Reshaping an antibody Fv against ribosomal protein uL22

A lone tyrosine supplied the only aromatic ring in this site on bacterial uL22, a protein of the large ribosomal subunit. Around it lay a mostly aliphatic helical surface, edged by charged residues and an aspartate-bearing loop.

The target sequence: MGQLRIKDKSQRDGYKPNQSIAILRYAHISPLKARLVLREIQGKDVGDALYLLAVIPKKAARIAEKVLKSVIANAEQKGLDLDRLYIKKAVADDGPILKKWIPRAHGRATMVRKRLSHITIVLEEKPEGKEEE

The starting antibody Fv: VH: EVQLVESGGGLVQPGGSLRLSCAASGFRILLNKIHWVRQAPGKGLEWVGWIRPVFDKIDYADSVKGRFTISADTSKNTAYLQMNSLRAEDTAVYYCARSYRRIYYWGQGTLVTVSS VL: DIQMTQSPSSLSASVGDRVTITCRASQDISYYLAWYQQKPGKAPKLLIYSADKLHSGVPSRFSGSGSGTDFTLTISSLQPEDFATYYCQQSYTNPWTFGQGTKVEIK

The two are predicted to dock like this:
């Protein structure tokens, strides 16, 4: 897990002046299931992404919707133009594995593995063309 | 260009109901605050309430709580004001307004008259 | 609720006059103050937002100043189209509250 530290935090993805970030750690959804939903919203404007997530009947979509709303709120607090925001990055990273045993017939048990996810969404304000005052 | 167009006003008897619409263009209501403000004839302006659909946040003035309901249909880009148990003092021109970075864009208004 | 008190409630002025309207909030509202112009039968038109910022398309003869509790709208040289009613409005907290209005009439 060697990762170089960025010297200027304002140059990291998600922390640039025209960007906003939210991270949900330890989400109760597998990274595979999360990635299937997150790839559908990658690159979309936030309005379109919210509409899309609302109609996807999956737990991962409800979780992604919560993260997206959080990052939109962060963007508003930062003074970004919500009408020009698009999803720059939507990723799920592997979290820890939860292991538990489920009792079965005849005194047996089966181990179930539940991998958690860390979900990151970064929004970016689209470049504005020249404006006349 | 940002536009809001109110509709659905008219004459209604006391105790009646009416639903106003606020059709928006040039922006998405999903991400914005939409306010309702009314003005009784010859009187000043009175805030009625607001909605921000993305956060499911709604609030009302005390004078209309329990009687009025604000909602939105984001697929039609339209906000609604459902007015129930109408009273004569609810007679007013009703405006919707978009709040964006402290800039407020107003519609033209729709008249509601509550009279026997 | 935040009370907004405008002064004066009406005034008479001539074309070319400098006109000043004041608005006082019952508590500190920082710079969350807007000024509107309203003509009979029309919706309010935003003039000034954030206490001192001129809205797009509004003539430069209009200006706003103040912060906290005391705010001023100034028309540097009154024009014939400026005869209207003016309202201040706070957006610091819900409910939005408006001043009672100032009617500017031709002398």
């Amino acid at each position: 897990m060697g990762q170089l530290r960025i010297k200027d935090k304002s140059q990291r993805d998600g922390y640039k002046p025209n960007q906003s970030i939210a991270i949900l750690r330890y989400a109760h959804i597998s990274p595979l299931k999360a990635r299937l939903v997150l790839r559908e919203i990658q690159g979309k404007d936030v309005g379109d992404a919210l509409y899309l997530l609302a109609v996807i009947p999956k737990k991962a979509a409800r979780i992604a919707e919560k993260v997206l709303k959080s990052v939109i709120a962060n963007a508003e607090q930062k003074g970004l133009d919500l009408d020009r925001l698009y999803i720059k990055k939507a990723v799920a990273d592997d979290g820890p594995i939860l292991k538990k045993w489920i009792p079965r017939a005849h005194g047996r048990a089966t181990m179930v593995r539940k991998r958690l996810s860390h979900i990151t969404i970064v929004l970016e304000e689209k470049p504005e063309g020249k404006e006349e005052e | 260009e940002v536009q809001l167009v109110e509709s659905g006003g008219g004459l209604v008897q006391p105790g009646g109901s009416l639903r106003l619409s606020c059709a928006a263009s040039g922006f998405r209501i999903l991400l914005n605050k939409i306010h309702w403000v009314r003005q009784a004839p010859g009187k000043g302006l009175e805030w009625v309430g607001w909605i921000r659909p993305v956060f499911d946040k709604i609030d009302y003035a005390d004078s209309v709580k329990g009687r009025f309901t604000i909602s939105a249909d984001t697929s039609k880009n339209t906000a609604y004001l459902q007015m129930n148990s109408l009273r004569a003092e609810d007679t007013a021109v009703y405006y919707c307004a978009r709040s964006y970075r402290r800039i407020y864009y107003w519609g033209q208004g729709t008249l509601v008259t509550v009279s026997s | 609720d935040i009370q907004m008190t405008q002064s004066p409630s009406s005034l008479s002025a001539s074309v070319g006059d400098r006109v000043t309207i004041t608005c006082r909030a019952s508590q500190d509202i920082s710079y969350y103050l807007a000024w509107y112009q309203q003509k009979p039968g029309k919706a309010p038109k935003l003039l000034i937002y954030s206490a001192d910022k001129l809205h797009s398309g509004v003539p430069s003869r209009f200006s706003g100043s103040g912060s906290g509790t005391d705010f001023t709208l100034t028309i540097s040289s009154l024009q014939p189209e400026d005869f209207a009613t003016y309202y201040c409005q706070q957006s610091y907290t819900n409910p939005w509250t408006f001043g009672q209005g100032t009617k500017v009439e031709i002398k």

All structures and effects described here came from computational prediction, not measurement, and may not reflect real binding. Binder residues carry H: or L: for the heavy or light chain, and unprefixed residues belong to the target. Numbering runs sequentially along each chain.

At the start, the heavy chain made the contacts. CDR-H1 lay against Asp45, Val46, Gly47, Asp48, Leu50, Ile72 and Leu82, while framework residues H:Thr74 and H:Ser75 met the tyrosine, Tyr51. CDR-H2 faced the helix carrying Lys69, Ala73 and Glu76, and CDR-H3 reached loop residues Gly79, Asp81 and Asp83. Each step changed the best design so far, the incumbent, and was judged against it.

Step 1. Introduced together, H:R52Q/L:Y31N gave a greatly improved predicted affinity. In CDR-H2, the salt bridge from H:Arg52 to Glu76 became a hydrogen bond from glutamine. H:Asn32 gained a hydrogen bond to Asp83 and H:Phe55 settled against Ile72, although H:Ser75 lost its backbone hydrogen bond to Tyr51 and H:Arg101 came near the like-charged Arg84. The shorter glutamine may have let neighboring residues seat better. Position 31 of CDR-L1 made no lasting contact before or after, but neither change was tested alone, so credit could not be assigned. This variant became the incumbent.

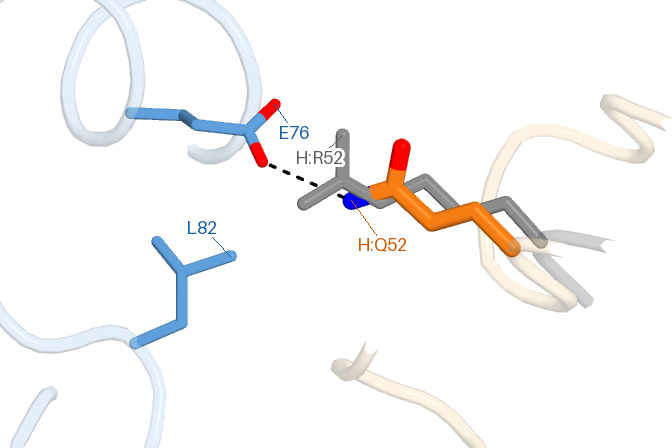
H:R52Q with target Glu76 and Leu82; in the close-ups, old side chains are gray, new ones orange and target residues blue. In every panel, a dashed line is a polar contact in that particular model; some don't hold up in repeat predictions, and the text doesn't count them.

Step 2. With H:L31V/H:V54Y, the binder was predicted to engage the target far less readily. H:Leu31 in CDR-H1 had rested against Val46 and Leu82, while H:Val54 in CDR-H2 only grazed Leu50, Lys69 and Ile72. The variant could not be placed reliably on the target, so its contacts were unknown. Valine may have been too short for the hydrophobic patch, or tyrosine too bulky beside the helix. The pair was discarded.

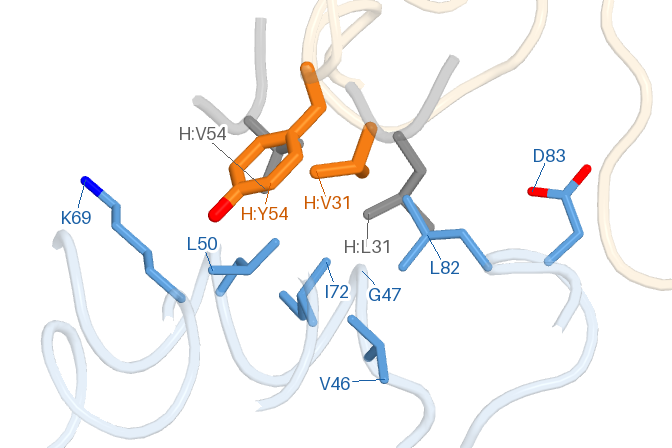
H:L31V/H:V54Y among target residues including Val46, Leu50, Lys69, Ile72 and Leu82.

Step 3. The H:Y100R variant was expected to be about as able to bind as the incumbent. In CDR-H3, tyrosine had leaned on Asp81 and hydrogen-bonded to it. Arginine formed salt bridges with Asp81 and Glu132, but it also approached Arg84, and H:Phe55 lost contact with Lys69. Attraction and repulsion may have roughly cancelled on this surface of mixed charge. Tyrosine stayed for the next step.

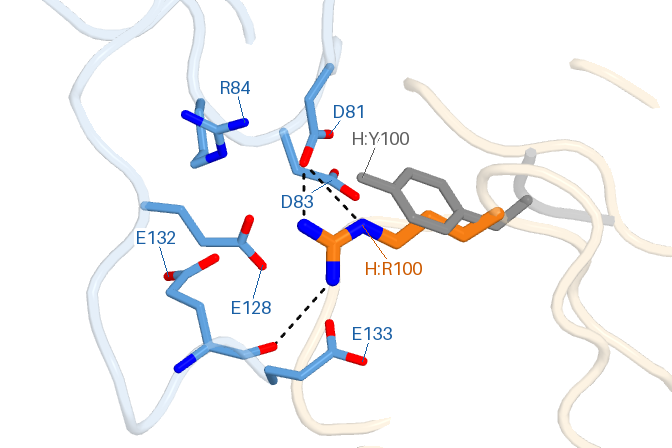
H:Y100R with target Asp81, Asp83, Arg84 and Glu132.

Step 4. The H:R28S/H:Q52H mutations severely compromised modelled affinity. H:Arg28 in CDR-H1 had formed salt bridges with Asp45 and Asp48 and lain against Gly47, whereas serine offered only a backbone hydrogen bond to Asp83. Histidine at position 52 scarcely reached Glu76, giving up glutamine's hydrogen bond, and H:Phe55 slipped off Lys69. Polar contacts thus weakened in separate parts of the site, and either loss could have mattered. The incumbent stood.

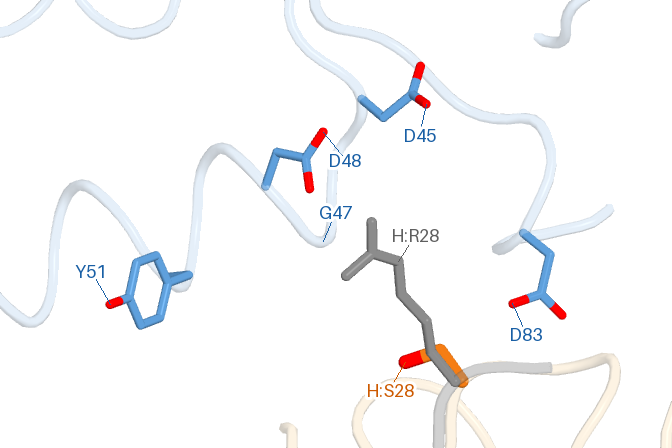
H:R28S with target Asp45, Gly47, Asp48, Tyr51 and Asp83.

Step 5. The computed effect of H:R28L/H:I103T on binding was essentially null. Like serine, leucine at position 28 gave up the salt bridges and showed only the backbone hydrogen bond to Asp83. Position 103 in CDR-H3 stayed clear of the target with either side chain. Unless threonine compensated indirectly, the arginine's salt bridges were worth little, as is common for ion pairs exposed to water. That cast suspicion on the histidine in step 4 without isolating it. Neither change was kept.

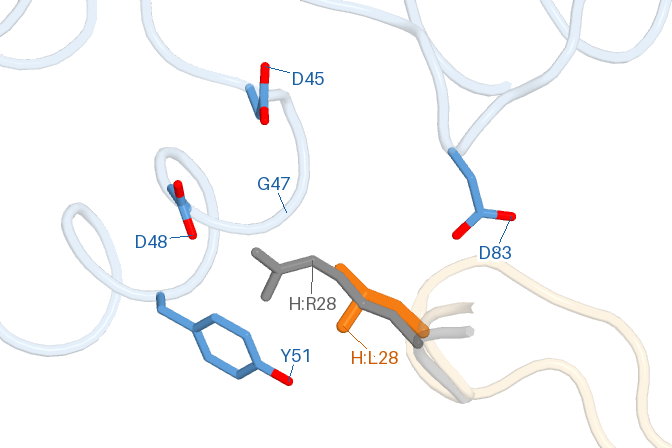
H:R28L with target Asp45, Gly47, Asp48, Tyr51 and Asp83.

Step 6. Introduced into CDR-H1, H:I29V gave an improved predicted affinity. Neither isoleucine nor valine made a persistent contact with the target, so the contacts did not explain the gain. Removing a methyl group may have subtly adjusted the loop that presents H:Leu30 and H:Leu31. The variant became the incumbent.

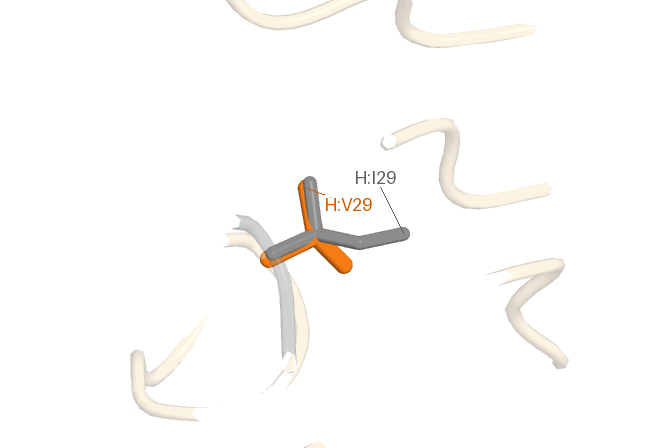
H:I29V, with no target residue near enough to be drawn.

Step 7. Carrying H:F27K, the binder was expected to bind much less readily. H:Phe27 had only brushed Asp83, yet the lysine variant had no dependable docked arrangement. An aromatic residue here commonly tucks into the antibody and supports CDR-H1, so a flexible, charged replacement may have unsettled the loop. Phenylalanine was retained.

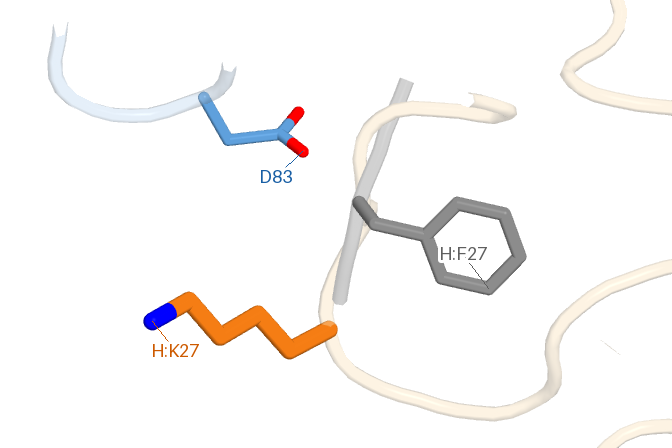
H:F27K near target Asp83, with the variant laid onto the earlier design's pose.

Step 8. The H:F27K/H:L30F variant was predicted to be far less able to bind. Lysine lay at the fringe of Gly47 and Asp48, and phenylalanine at position 30 failed to keep leucine's contacts with Leu50 and Tyr51. H:Arg28 lost its hold on Gly47 and Asp83, and H:Tyr100 its hydrogen bond to Asp81. Since H:F27K alone had already caused a large drop, the cost of H:L30F could not be judged. Both were dropped.

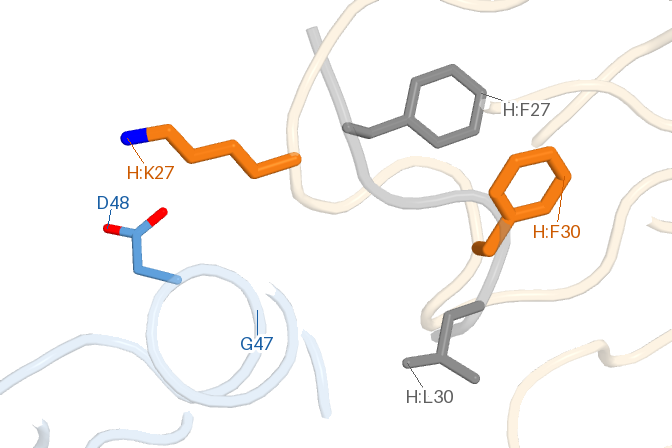
H:F27K/H:L30F with target Gly47 and Asp48, the old binder laid onto the new pose.

Step 9. The H:Y100Q mutation boosted modelled affinity. Where tyrosine had engaged only Asp81, glutamine nestled against Asp81 and Leu82 and hydrogen-bonded to the Leu82 backbone and to Asp83. Neighboring H:Arg101 closed onto Gly79 and Asp81, while giving up a salt bridge to Glu125. A slim, neutral amide appeared to fit this loop better than the ring did, without bringing another positive charge toward Arg84 as arginine had. This variant became the incumbent.

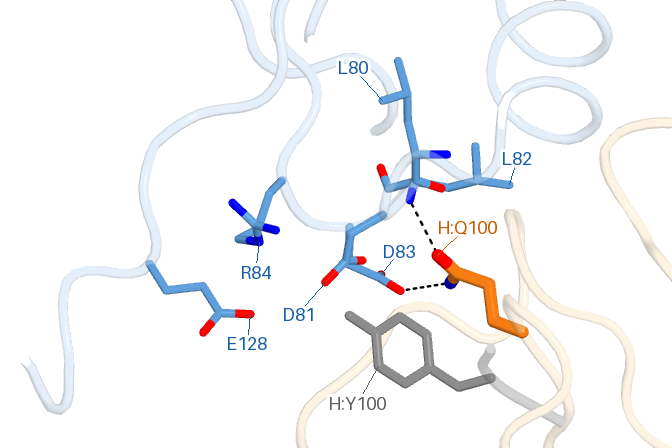
H:Y100Q beside the target loop from Leu80 to Arg84.

Step 10. The computed effect of H:N32L/H:Q52T was strongly unfavorable. Leucine in CDR-H1 merely skimmed Leu82 and Asp83, losing asparagine's hydrogen bond, and threonine fell short of Glu76. H:Val54 and H:Phe55 both let go of Lys69, and H:Gln100 lost its bond to the Leu82 backbone. New links from H:Gln100 to Asp81 and from H:Arg101 to Glu125 evidently did not compensate. Each change removed an amide facing a carboxylate, so either could have been responsible. The incumbent stood.

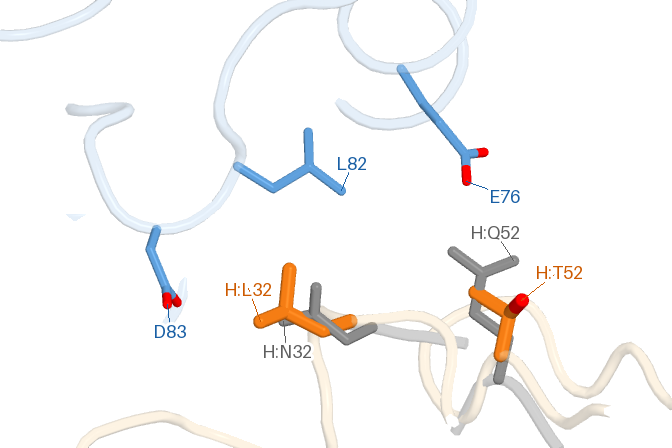
H:N32L/H:Q52T with target Glu76, Leu82 and Asp83.

Step 11. Introduced together, H:L30I/H:R101S compromised predicted affinity. Isoleucine preserved leucine's contacts with Leu50 and Tyr51, and H:Val54 gained contact with Leu50. In CDR-H3, however, H:Arg101 had stretched along Gly79, Leu80 and Asp81 and formed a salt bridge with Asp81, whereas serine only hydrogen-bonded to the Gly79 backbone. Losing that coverage seemed the likelier cause, despite relief from the repulsion with Arg84, though the changes were not separated. Neither was adopted.

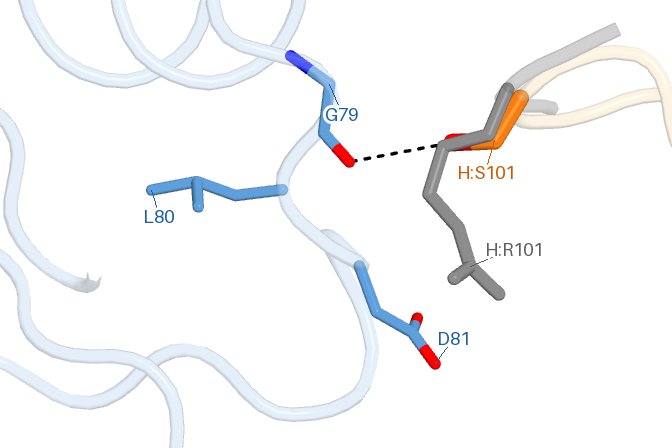
H:R101S with target Gly79, Leu80 and Asp81.

Step 12. With H:F55L, the binder was expected to engage the target far less readily. The phenylalanine in CDR-H2 had covered Lys69, Ile72 and Ala73, while leucine reached only Lys69 and Ala73. H:Val54 moved against Ile72 but lost its backbone hydrogen bond to Lys69, and a new salt bridge from H:Lys33 to Glu76 did not rescue the design. A flat ring probably covered this helical face better than a smaller, branched chain. The change was rejected.

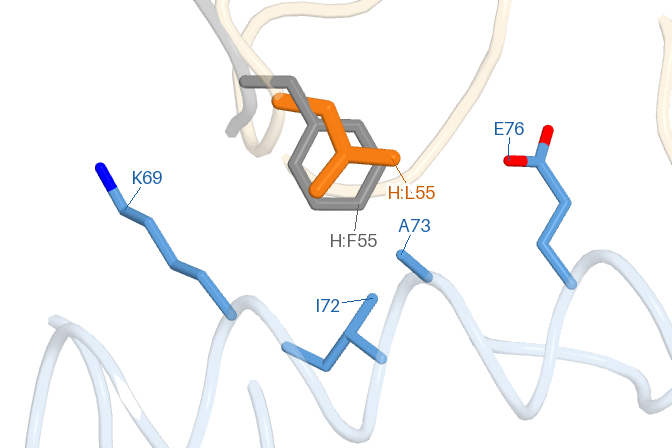
H:F55L with target Lys69, Ile72, Ala73 and Glu76.

Step 13. The H:F55I variant was predicted to be much less able to bind. Isoleucine maintained none of the ring's contacts, and H:Val54 again touched Ile72 while losing its backbone bond to Lys69. Hydrophobicity alone therefore seemed insufficient at position 55, where shape and reach also appeared to count. Phenylalanine remained.

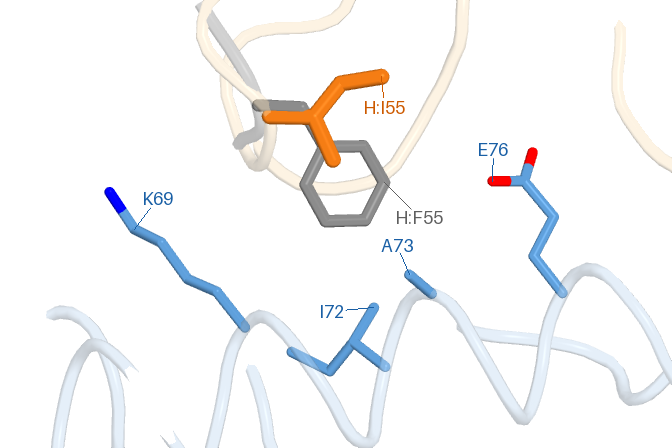
H:F55I with target Lys69, Ile72, Ala73 and Glu76.

Step 14. The H:F55W mutation compromised modelled affinity, though less severely than the aliphatic replacements. Tryptophan kept the contacts with Lys69, Ile72 and Ala73 and added a hydrogen bond to Glu76. Yet the H:Val54 backbone bond to Lys69 was lost, as with leucine and isoleucine. The larger ring may have preserved coverage at the price of displacing the loop. The incumbent stood.

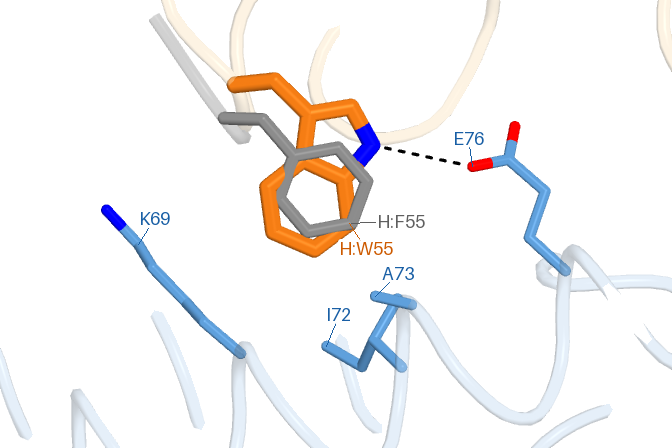
H:F55W with target Lys69, Ile72, Ala73 and Glu76.

Step 15. The computed effect of H:D56N on binding was negligible. This CDR-H2 aspartate had formed a salt bridge with Lys69 in the starting design, but in the incumbent it made only glancing contact, as did asparagine. Its charge apparently contributed little by this stage. The change was not carried forward.

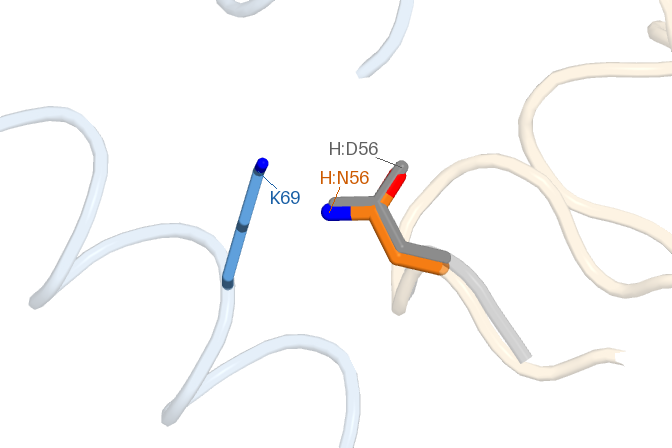
H:D56N with target Lys69.

Step 16. Introduced alone, H:N32V gave a sharply reduced predicted affinity. Valine could not supply asparagine's hydrogen bond to Asp83 and did not stay in contact with the target. H:Gln100 also lost its bonds to Asp83 and the Leu82 backbone, and H:Arg101 came away from Gly79. H:Asn32 thus appeared to anchor a polar network shared by CDR-H1 and CDR-H3, consistent with the result for leucine in step 10. Asparagine was kept.

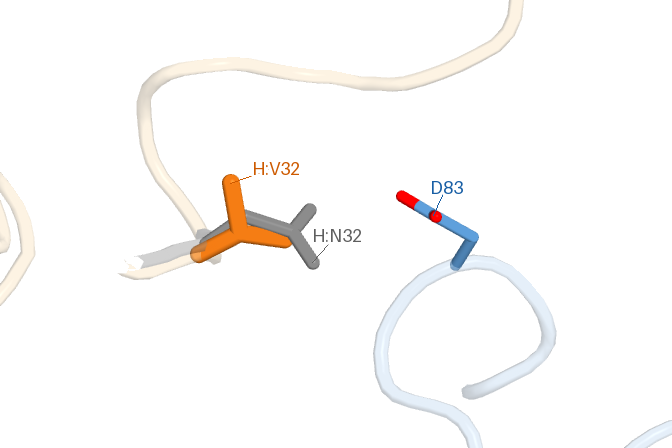
H:N32V with target Asp83.

Step 17. Carrying H:F27D/H:L31G, the binder was expected to bind far less readily. The changes put a charge in place of the ring that had grazed Asp83 and removed the side chain that had met Val46 and Leu82. No trustworthy complex emerged. Both positions had featured in earlier large losses, and either change could have disrupted CDR-H1. The pair was discarded.

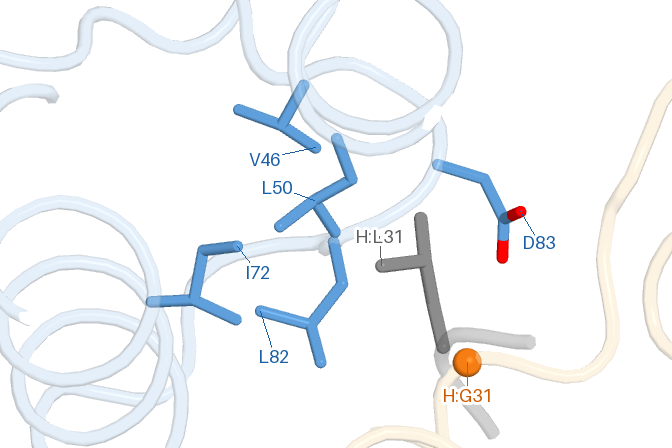
H:L31G near target Val46, Leu50, Ile72, Leu82 and Asp83, with the variant laid onto the earlier design's pose.

The best design overall came from step 9 and combined H:I29V/H:R52Q/H:Y100Q/L:Y31N. Its interface was modelled with confidence, and its predicted binding was far better than that of the starting design.

The final sequence: VH: EVQLVESGGGLVQPGGSLRLSCAASGFRVLLNKIHWVRQAPGKGLEWVGWIQPVFDKIDYADSVKGRFTISADTSKNTAYLQMNSLRAEDTAVYYCARSQRRIYYWGQGTLVTVSS VL: DIQMTQSPSSLSASVGDRVTITCRASQDISNYLAWYQQKPGKAPKLLIYSADKLHSGVPSRFSGSGSGTDFTLTISSLQPEDFATYYCQQSYTNPWTFGQGTKVEIK

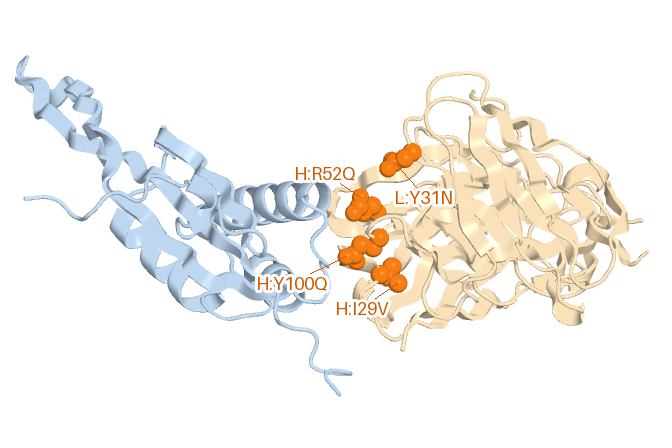
The whole final complex, with the target pale blue, the binder pale orange and side chains that differ from the start as orange spheres.

Against this target, the predictions favored hydrophobic side chains of the right size on the helices. H:Phe55 covered Lys69, Ile72 and Ala73, and outperformed leucine, isoleucine and tryptophan. H:Leu30 met Leu50 and Tyr51, and H:Leu31 met Val46 and Leu82, although these leucines were only changed alongside other residues. Within the same loop, H:Phe27 and H:Val29 were preferred despite little or no direct contact.

At the acidic residues, the predictions favored neutral amides: H:Asn32 and H:Gln100 at Asp83 and its loop and, on evidence from paired changes, H:Gln52 at Glu76. A long arginine at H:101 seemed useful along Gly79 to Asp81, whereas the charges of H:Arg28 and H:Asp56 looked dispensable. The changes to avoid were a charge at H:27, an aliphatic side chain at H:32 or H:55 and, more tentatively, a shorter one at H:31. Added salt bridges were no guarantee of better predicted binding.